A helical minibinder against 2-C-methyl-D-erythritol 2,4-cyclodiphosphate synthase

The binder covers two helices and their adjoining loops on the surface of 2-C-methyl-D-erythritol 2,4-cyclodiphosphate synthase from Pseudomonadota. This patch mixes small and nonpolar side chains with glutamines and charged residues, and the 63-residue binder meets it with its first and third helices. All structures and outcomes here are computed, so experiments might show different effects.

Target sequence: MRIGQGFDVHKFGGEGPVRIGGIDIPYEQGLLAHSDGDVLLHALTDAFLGAIGEGDIGQWFPDNDPQYKNADSAVLLTEVYARVQALGWQTANIDLTLICEAPKVNPHRAAIKTRVAELLQLPEGQVNIKASTTEKLGFTGRKEGIAALAVVLLVAA

Starting binder: SDRRIIAGAFYREFRRLGAPDLAEEYKRRMGAAKSKEEFRRVNREAAPAGREAYREYERRKNQ

The two are predicted to dock like this:
Amino acid sequence: MRIGQGFDVHKFGGEGPVRIGGIDIPYEQGLLAHSDGDVLLHALTDAFLGAIGEGDIGQWFPDNDPQYKNADSAVLLTEVYARVQALGWQTANIDLTLICEAPKVNPHRAAIKTRVAELLQLPEGQVNIKASTTEKLGFTGRKEGIAALAVVLLVAA
Amino acid sequence: SDRRIIAGAFYREFRRLGAPDLAEEYKRRMGAAKSKEEFRRVNREAAPAGREAYREYERRKNQ
Repeated sequence: MRIGQGFDVHKFGGEGPVRIGGIDIPYEQGLLAHSDGDVLLHALTDAFLGAIGEGDIGQWFPDNDPQYKNADSAVLLTEVYARVQALGWQTANIDLTLICEAPKVNPHRAAIKTRVAELLQLPEGQVNIKASTTEKLGFTGRKEGIAALAVVLLVAA
Repeated sequence: SDRRIIAGAFYREFRRLGAPDLAEEYKRRMGAAKSKEEFRRVNREAAPAGREAYREYERRKNQ
């Protein structure tokens, strides 16, 4: 078995919506990034890279490479996951955490779960999504951005 | 579409491993899938095939 974890943060800026887990969530601002700003899919991508011991998303998709400018985070995720599967791994489960005061994530948890499961071709029961605030503390509490955590467990296929 | 993105990612990965027959096989099978369930099944089967290709790739790289 192999475990991996990822952590990512993006600052609010520009026009909404916010893209999270492959879903557009209404909000007055978007997330600033070289890509589409999907902090959850970035954390998940890093978790898979950690699980196979192959670096991080910045090493695979450098910010200074024009071919990844405005990249779709779903494409980046599926590229990494094809490597995970080609190495002979399958996913046992995925546990996702979003940390933000806003937007409200709870109404969108089912759609995020479905979208992530579709991108990875997994049964929905293998994907879990949690949301938390930081009790108005720190950069998340000041609504400066969104943090995401991802944990994956791989088993031999 | 998701299927096209996923199939493309697998094709490139099998090519990188020096397994062009697997790359063509899974391109064909993923492209021919008629349902989400069939596509998922074909996708899951690619992992054990990839394990074998990866062992061969590692063998060549270490010679």

Each trial edits the parent, the best design so far, and is compared with it. Edits are always to the binder.

Trial 1 combines Ala9Ile and Phe39Tyr, and the binder is predicted to bind much worse. In the parent, Ala9 rests against target Glu79 and Phe39 against target Gln121. The variant cannot be placed reliably. A branched isoleucine may crowd the first helix, but the added hydroxyl could also be responsible.

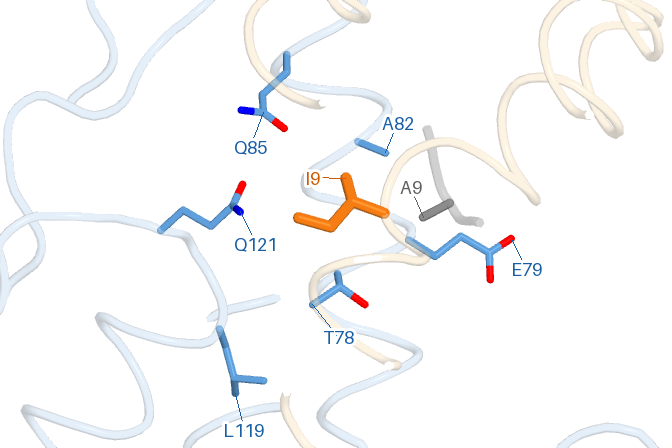
Ala9Ile near target Thr78, Glu79 and Ala82, with the old side chain gray, the new one orange and target residues blue. Only one of the repeated predictions is pictured each time, with dashes for its possible hydrogen bonds; a bond that most other predictions lack is treated as absent in the text.

In trial 2, Glu13Trp with Leu17Ile is predicted to be highly detrimental. Binder Glu13 lies against target Arg83 and Ala86 and forms a salt bridge with the arginine, while Leu17 only grazes Ala86. No dependable complex emerges. Tryptophan adds bulk and cannot pair charges, although its effect is not isolated.

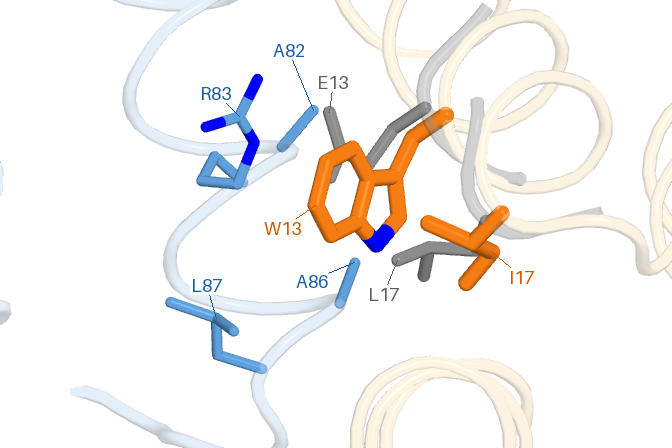
Glu13Trp and Leu17Ile overlaid on the parent's pose, near target Arg83 and Ala86.

Trial 3 pairs Arg16Val with Arg40Tyr, which greatly impairs modelled binding. Binder Arg16 touches target Arg83 despite their like charges, and Arg40 lies against target Gln121. Any relief of repulsion evidently fails to compensate for replacing these long side chains, and the variant's position is uncertain.

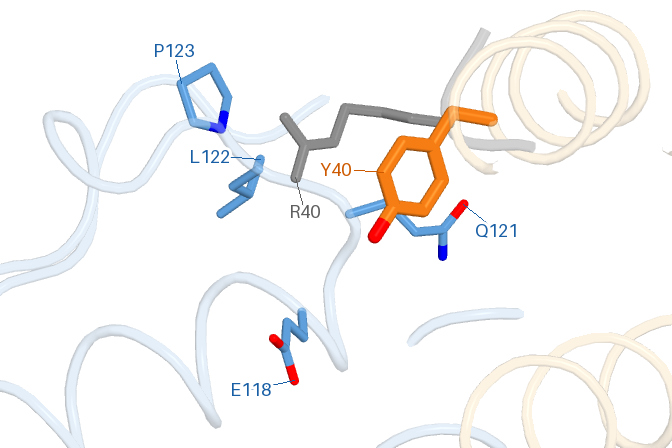
Arg40Tyr near target Glu118 and Gln121.

In trial 4, Ile6Val with Phe10Met sharply reduces predicted affinity. Binder Ile6 contacts target Gln121, and Phe10 covers target Ala82 and Gln85. The new contacts cannot be established, but a shorter side chain and the loss of a flat ring could each loosen the fit.

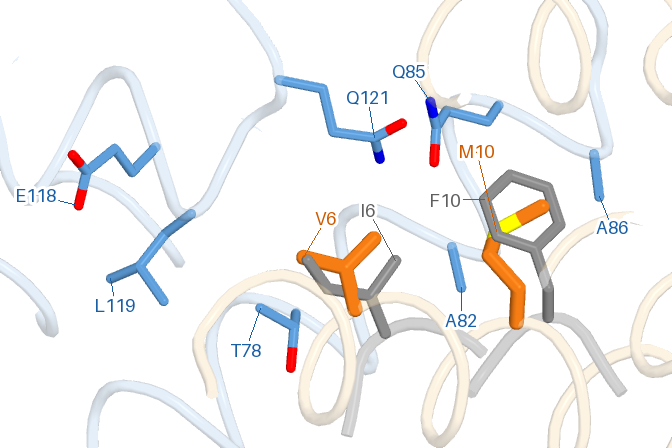
Ile6Val and Phe10Met near target Ala82, Gln85 and Gln121.

Following Ile6Leu and Phe14Glu in trial 5, modelled binding is severely impaired, with no reliable arrangement. Leucine changes the shape presented to target Gln121. Binder Phe14 only brushes target Ala86, so a charge there may instead disturb the binder's own packing.

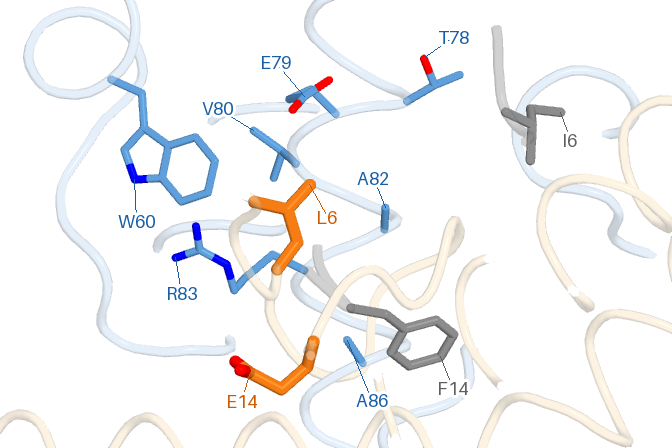
Ile6Leu and Phe14Glu overlaid on the parent's pose, near target Thr78, Ala82 and Ala86.

With Ala46Gly in trial 6, the binder is predicted to bind much better. Both alanine and glycine make only marginal contact with target Gln85, while elsewhere binder Ala9 gains contact with target Thr78. Removing the methyl group may let the helices settle differently, but the contacts do not explain so large a gain. This variant becomes the parent.

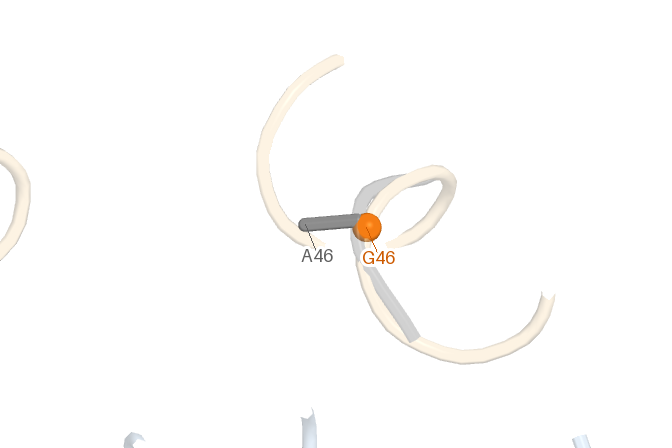
Ala46Gly, with no target residue close enough to be drawn.

In trial 7, Glu13Asp with Arg51Lys is predicted to be very harmful. Binder Glu13 now spans target Ala82, Arg83 and Ala86, still with its salt bridge, and Arg51 rests on target Gly88. Both edits conserve charge, yet the variant has no dependable placement, suggesting that reach or shape matters at one or both sites.

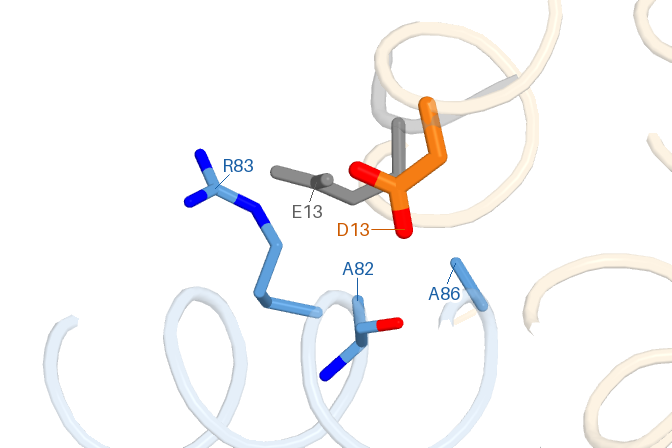
Glu13Asp overlaid on the parent's pose, near target Ala82, Arg83 and Ala86.

Trial 8 makes Ile6Asn alone, which greatly weakens computed binding. The parent's isoleucine touches target Thr78 and Gln121, whereas the variant cannot be positioned with confidence. A polar amide probably substitutes poorly for this branched, nonpolar surface.

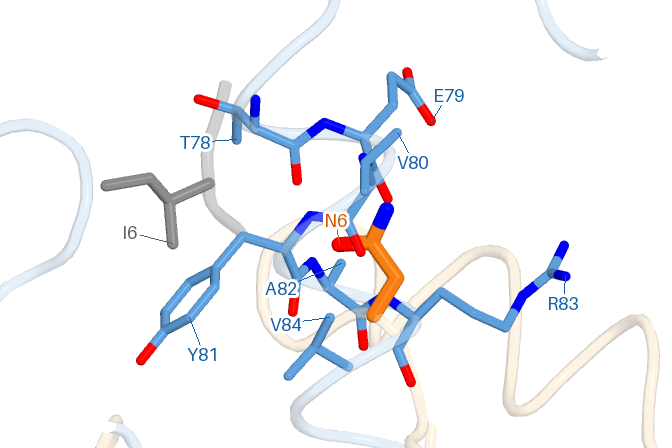
Ile6Asn overlaid on the parent's pose, near target Thr78, Glu79 and Ala82.

In trial 9, Arg40Ser causes a large fall in predicted affinity and leaves the complex ill-defined. Serine is probably too short to replace the arginine's contact with target Gln121. It also removes a positive charge near target Glu118.

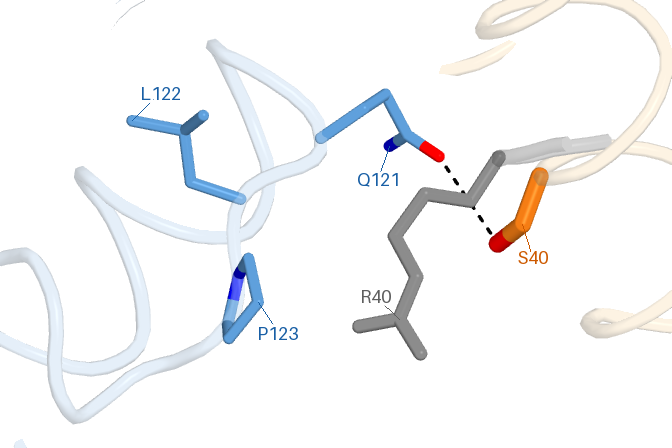
Arg40Ser near target Gln121, Leu122 and Pro123.

Following Ala9Leu and Arg44Lys in trial 10, modelled binding is far poorer. Binder Ala9 fits against target Thr78 and Glu79, while Arg44 scarcely reaches target Gln90. No reliable complex results. Crowding by leucine is plausible, but this pair cannot separate the two effects.

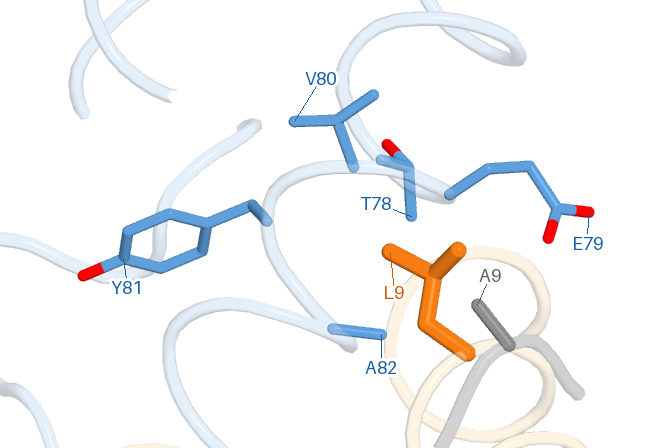
Ala9Leu overlaid on the parent's pose, near target Thr78, Glu79 and Ala82.

With Arg44Val in trial 11, the binder is expected to bind much worse, and its placement is uncertain. The arginine's glancing contact with target Gln90 does not explain this. Valine's low helix propensity might unsettle the third helix.

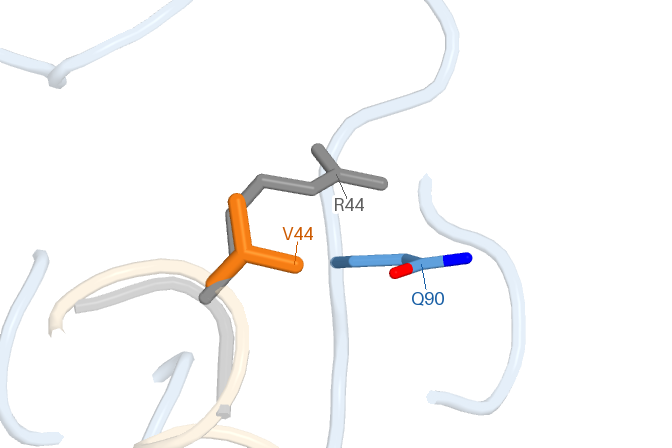
Arg44Val overlaid on the parent's pose, near target Gln90.

In trial 12, Asn43Tyr with Gly50Ala is predicted to be beneficial. Binder Asn43 hydrogen-bonds to target Gln85 and touches Gln121. Tyrosine keeps these interactions, rests against Gln85 and adds a hydrogen bond to the backbone of target Leu120. Binder Ala50 sits against target Ala86, which glycine only skimmed. Both edits appear to fill space, though neither can be credited alone.

The first helix also changes its contacts. Binder Asp2 and Ile6 gain target Leu119, Ile5 gains target Ala74, and Asp2 no longer lies near the like charge of target Glu118. Binder Ile6 loses target Thr78, and Ala9 loses target Glu79. Both edits are carried forward.

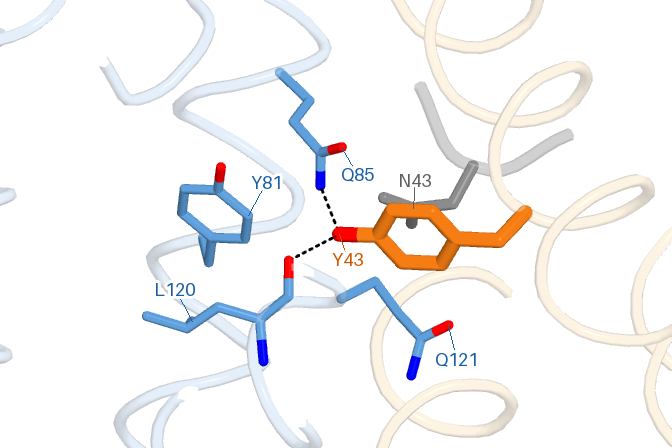
Asn43Tyr near target Tyr81, Gln85, Leu120 and Gln121.

Trial 13 combines Arg12Glu and Arg51Gln, which severely impairs predicted binding. Binder Arg12 forms a salt bridge with target Glu79, and Arg51 contacts target Gly88. The variant's contacts are unresolved. Placing an acid opposite Glu79 would turn attraction into repulsion, although the second edit may contribute.

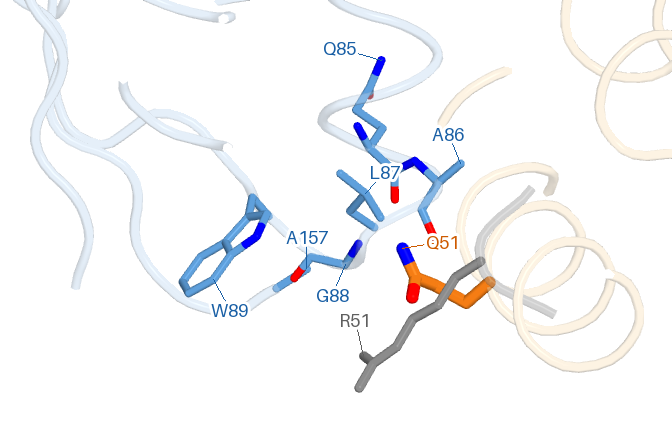
Arg51Gln overlaid on the parent's pose, near target Ala86, Gly88 and Ala157.

In trial 14, Ala47Glu with Arg51Gly strongly reduces computed affinity, and no trustworthy placement is found. Glutamate brings bulk and charge to where binder Ala47 meets target Gln85. Glycine removes the side chain that covers target Gly88 and may loosen the helix. Either could account for the loss.

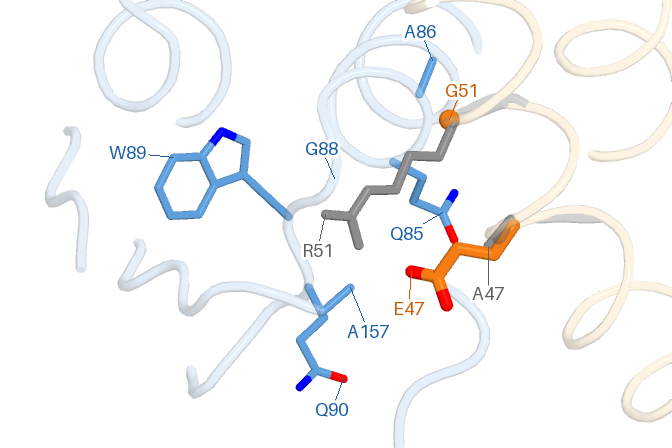
Ala47Glu and Arg51Gly overlaid on the parent's pose, near target Gln85 and Gly88.

Following Ala9Leu alone in trial 15, modelled binding is greatly impaired and the complex is poorly defined. In this parent, binder Ala9 sits against target Thr78. Together with the earlier isoleucine and leucine variants, this suggests that there is little room between the helices here.

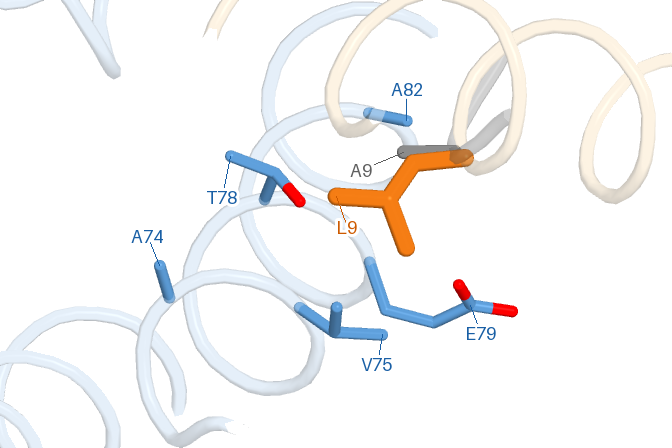
Ala9Leu overlaid on the parent's pose, near target Val75, Thr78 and Glu79.

With Phe10Trp and Tyr54Asn in trial 16, the binder is predicted to bind better. Binder Phe10 by now only grazes target Ala82 and Gln85, and the larger tryptophan restores close contact with both. Binder Asn54 keeps the tyrosine's contact with target Ala86 but gives up Leu87. Elsewhere, binder Tyr43 loses its bond to the target Leu120 backbone, and Ala47 loses contact with target Gln85. The broader ring may outweigh these losses, but the edits are not separated. Both are retained.

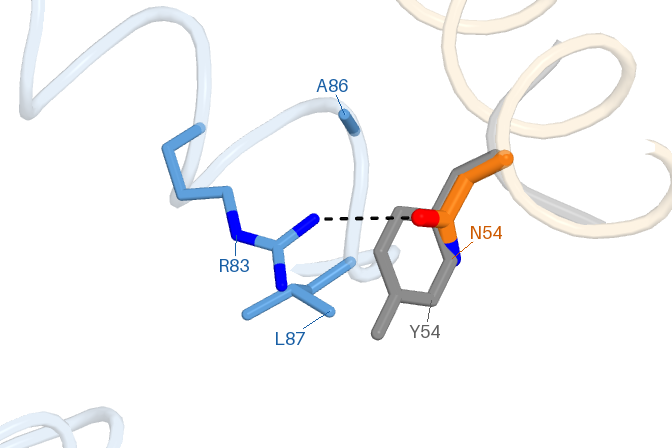
Tyr54Asn near target Arg83, Ala86 and Leu87.

In trial 17, Glu13Asp alone is predicted to be highly detrimental. The parent's glutamate lies across target Ala82, Arg83 and Ala86, now without a salt bridge. The variant binds in a different modelled pose, with Asp13 against target Pro123 and Glu124 and hydrogen-bonded to the backbone of Glu124 and Gly125. Since charge is conserved, glutamate's extra length probably helps hold the original arrangement.

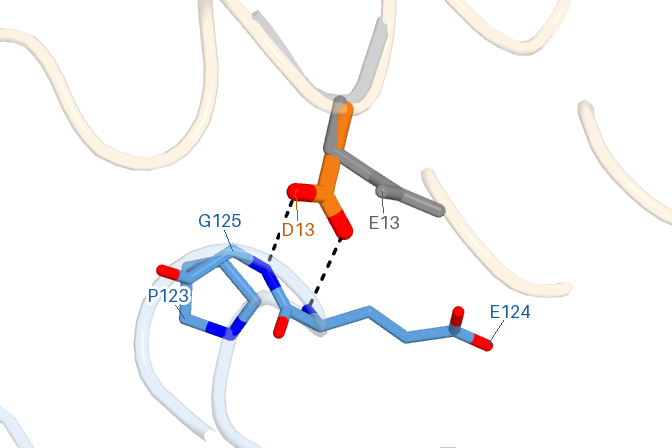
Glu13Asp near target Pro123, Glu124 and Gly125, with the parent overlaid on the variant's pose.

The best design is the trial 16 variant, carrying Phe10Trp, Asn43Tyr, Ala46Gly, Gly50Ala and Tyr54Asn. Its interface is modelled with confidence, and it is predicted to bind far better than the starting binder.

Final binder: SDRRIIAGAWYREFRRLGAPDLAEEYKRRMGAAKSKEEFRRVYREGAPAAREANREYERRKNQ

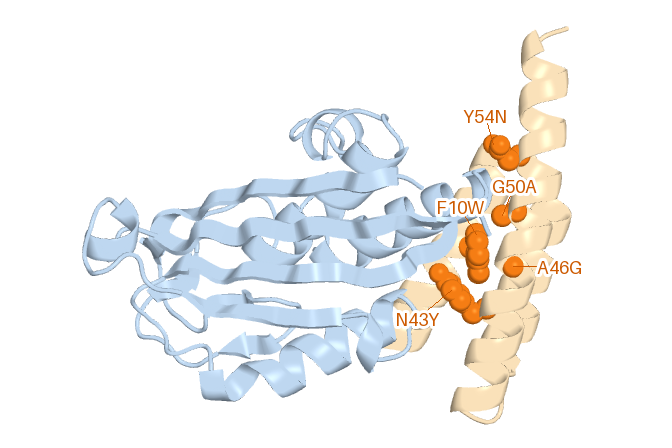
The whole final complex, with the target pale blue, the binder pale orange and side chains that differ from the start as orange spheres.

The predictions favor a close fit along the target helix from Ala74 to Ala86. On the binder, this means nonpolar isoleucines at 5 and 6, a small alanine at 9 facing target Thr78, and a full-length glutamate at 13 across target Arg83. They also favor glycine at 46 and, on the evidence of paired edits, tryptophan at 10 and tyrosine at 43 around target Gln85, with alanine at 50 and asparagine at 54 against target Ala86.

Binder Ile6, Phe39, Arg40 and Tyr43 surround target Gln121. Complementary charges complete the modelled interface: binder Asp2 pairs with target Arg115, Arg12 with target Glu79, and Lys36 and Arg40 with target Glu118. Single edits argue against asparagine at 6, leucine at 9, aspartate at 13, serine at 40 and valine at 44. Keeping the arginines at 12, 16 and 51 also looks prudent, although each is replaced only alongside another edit.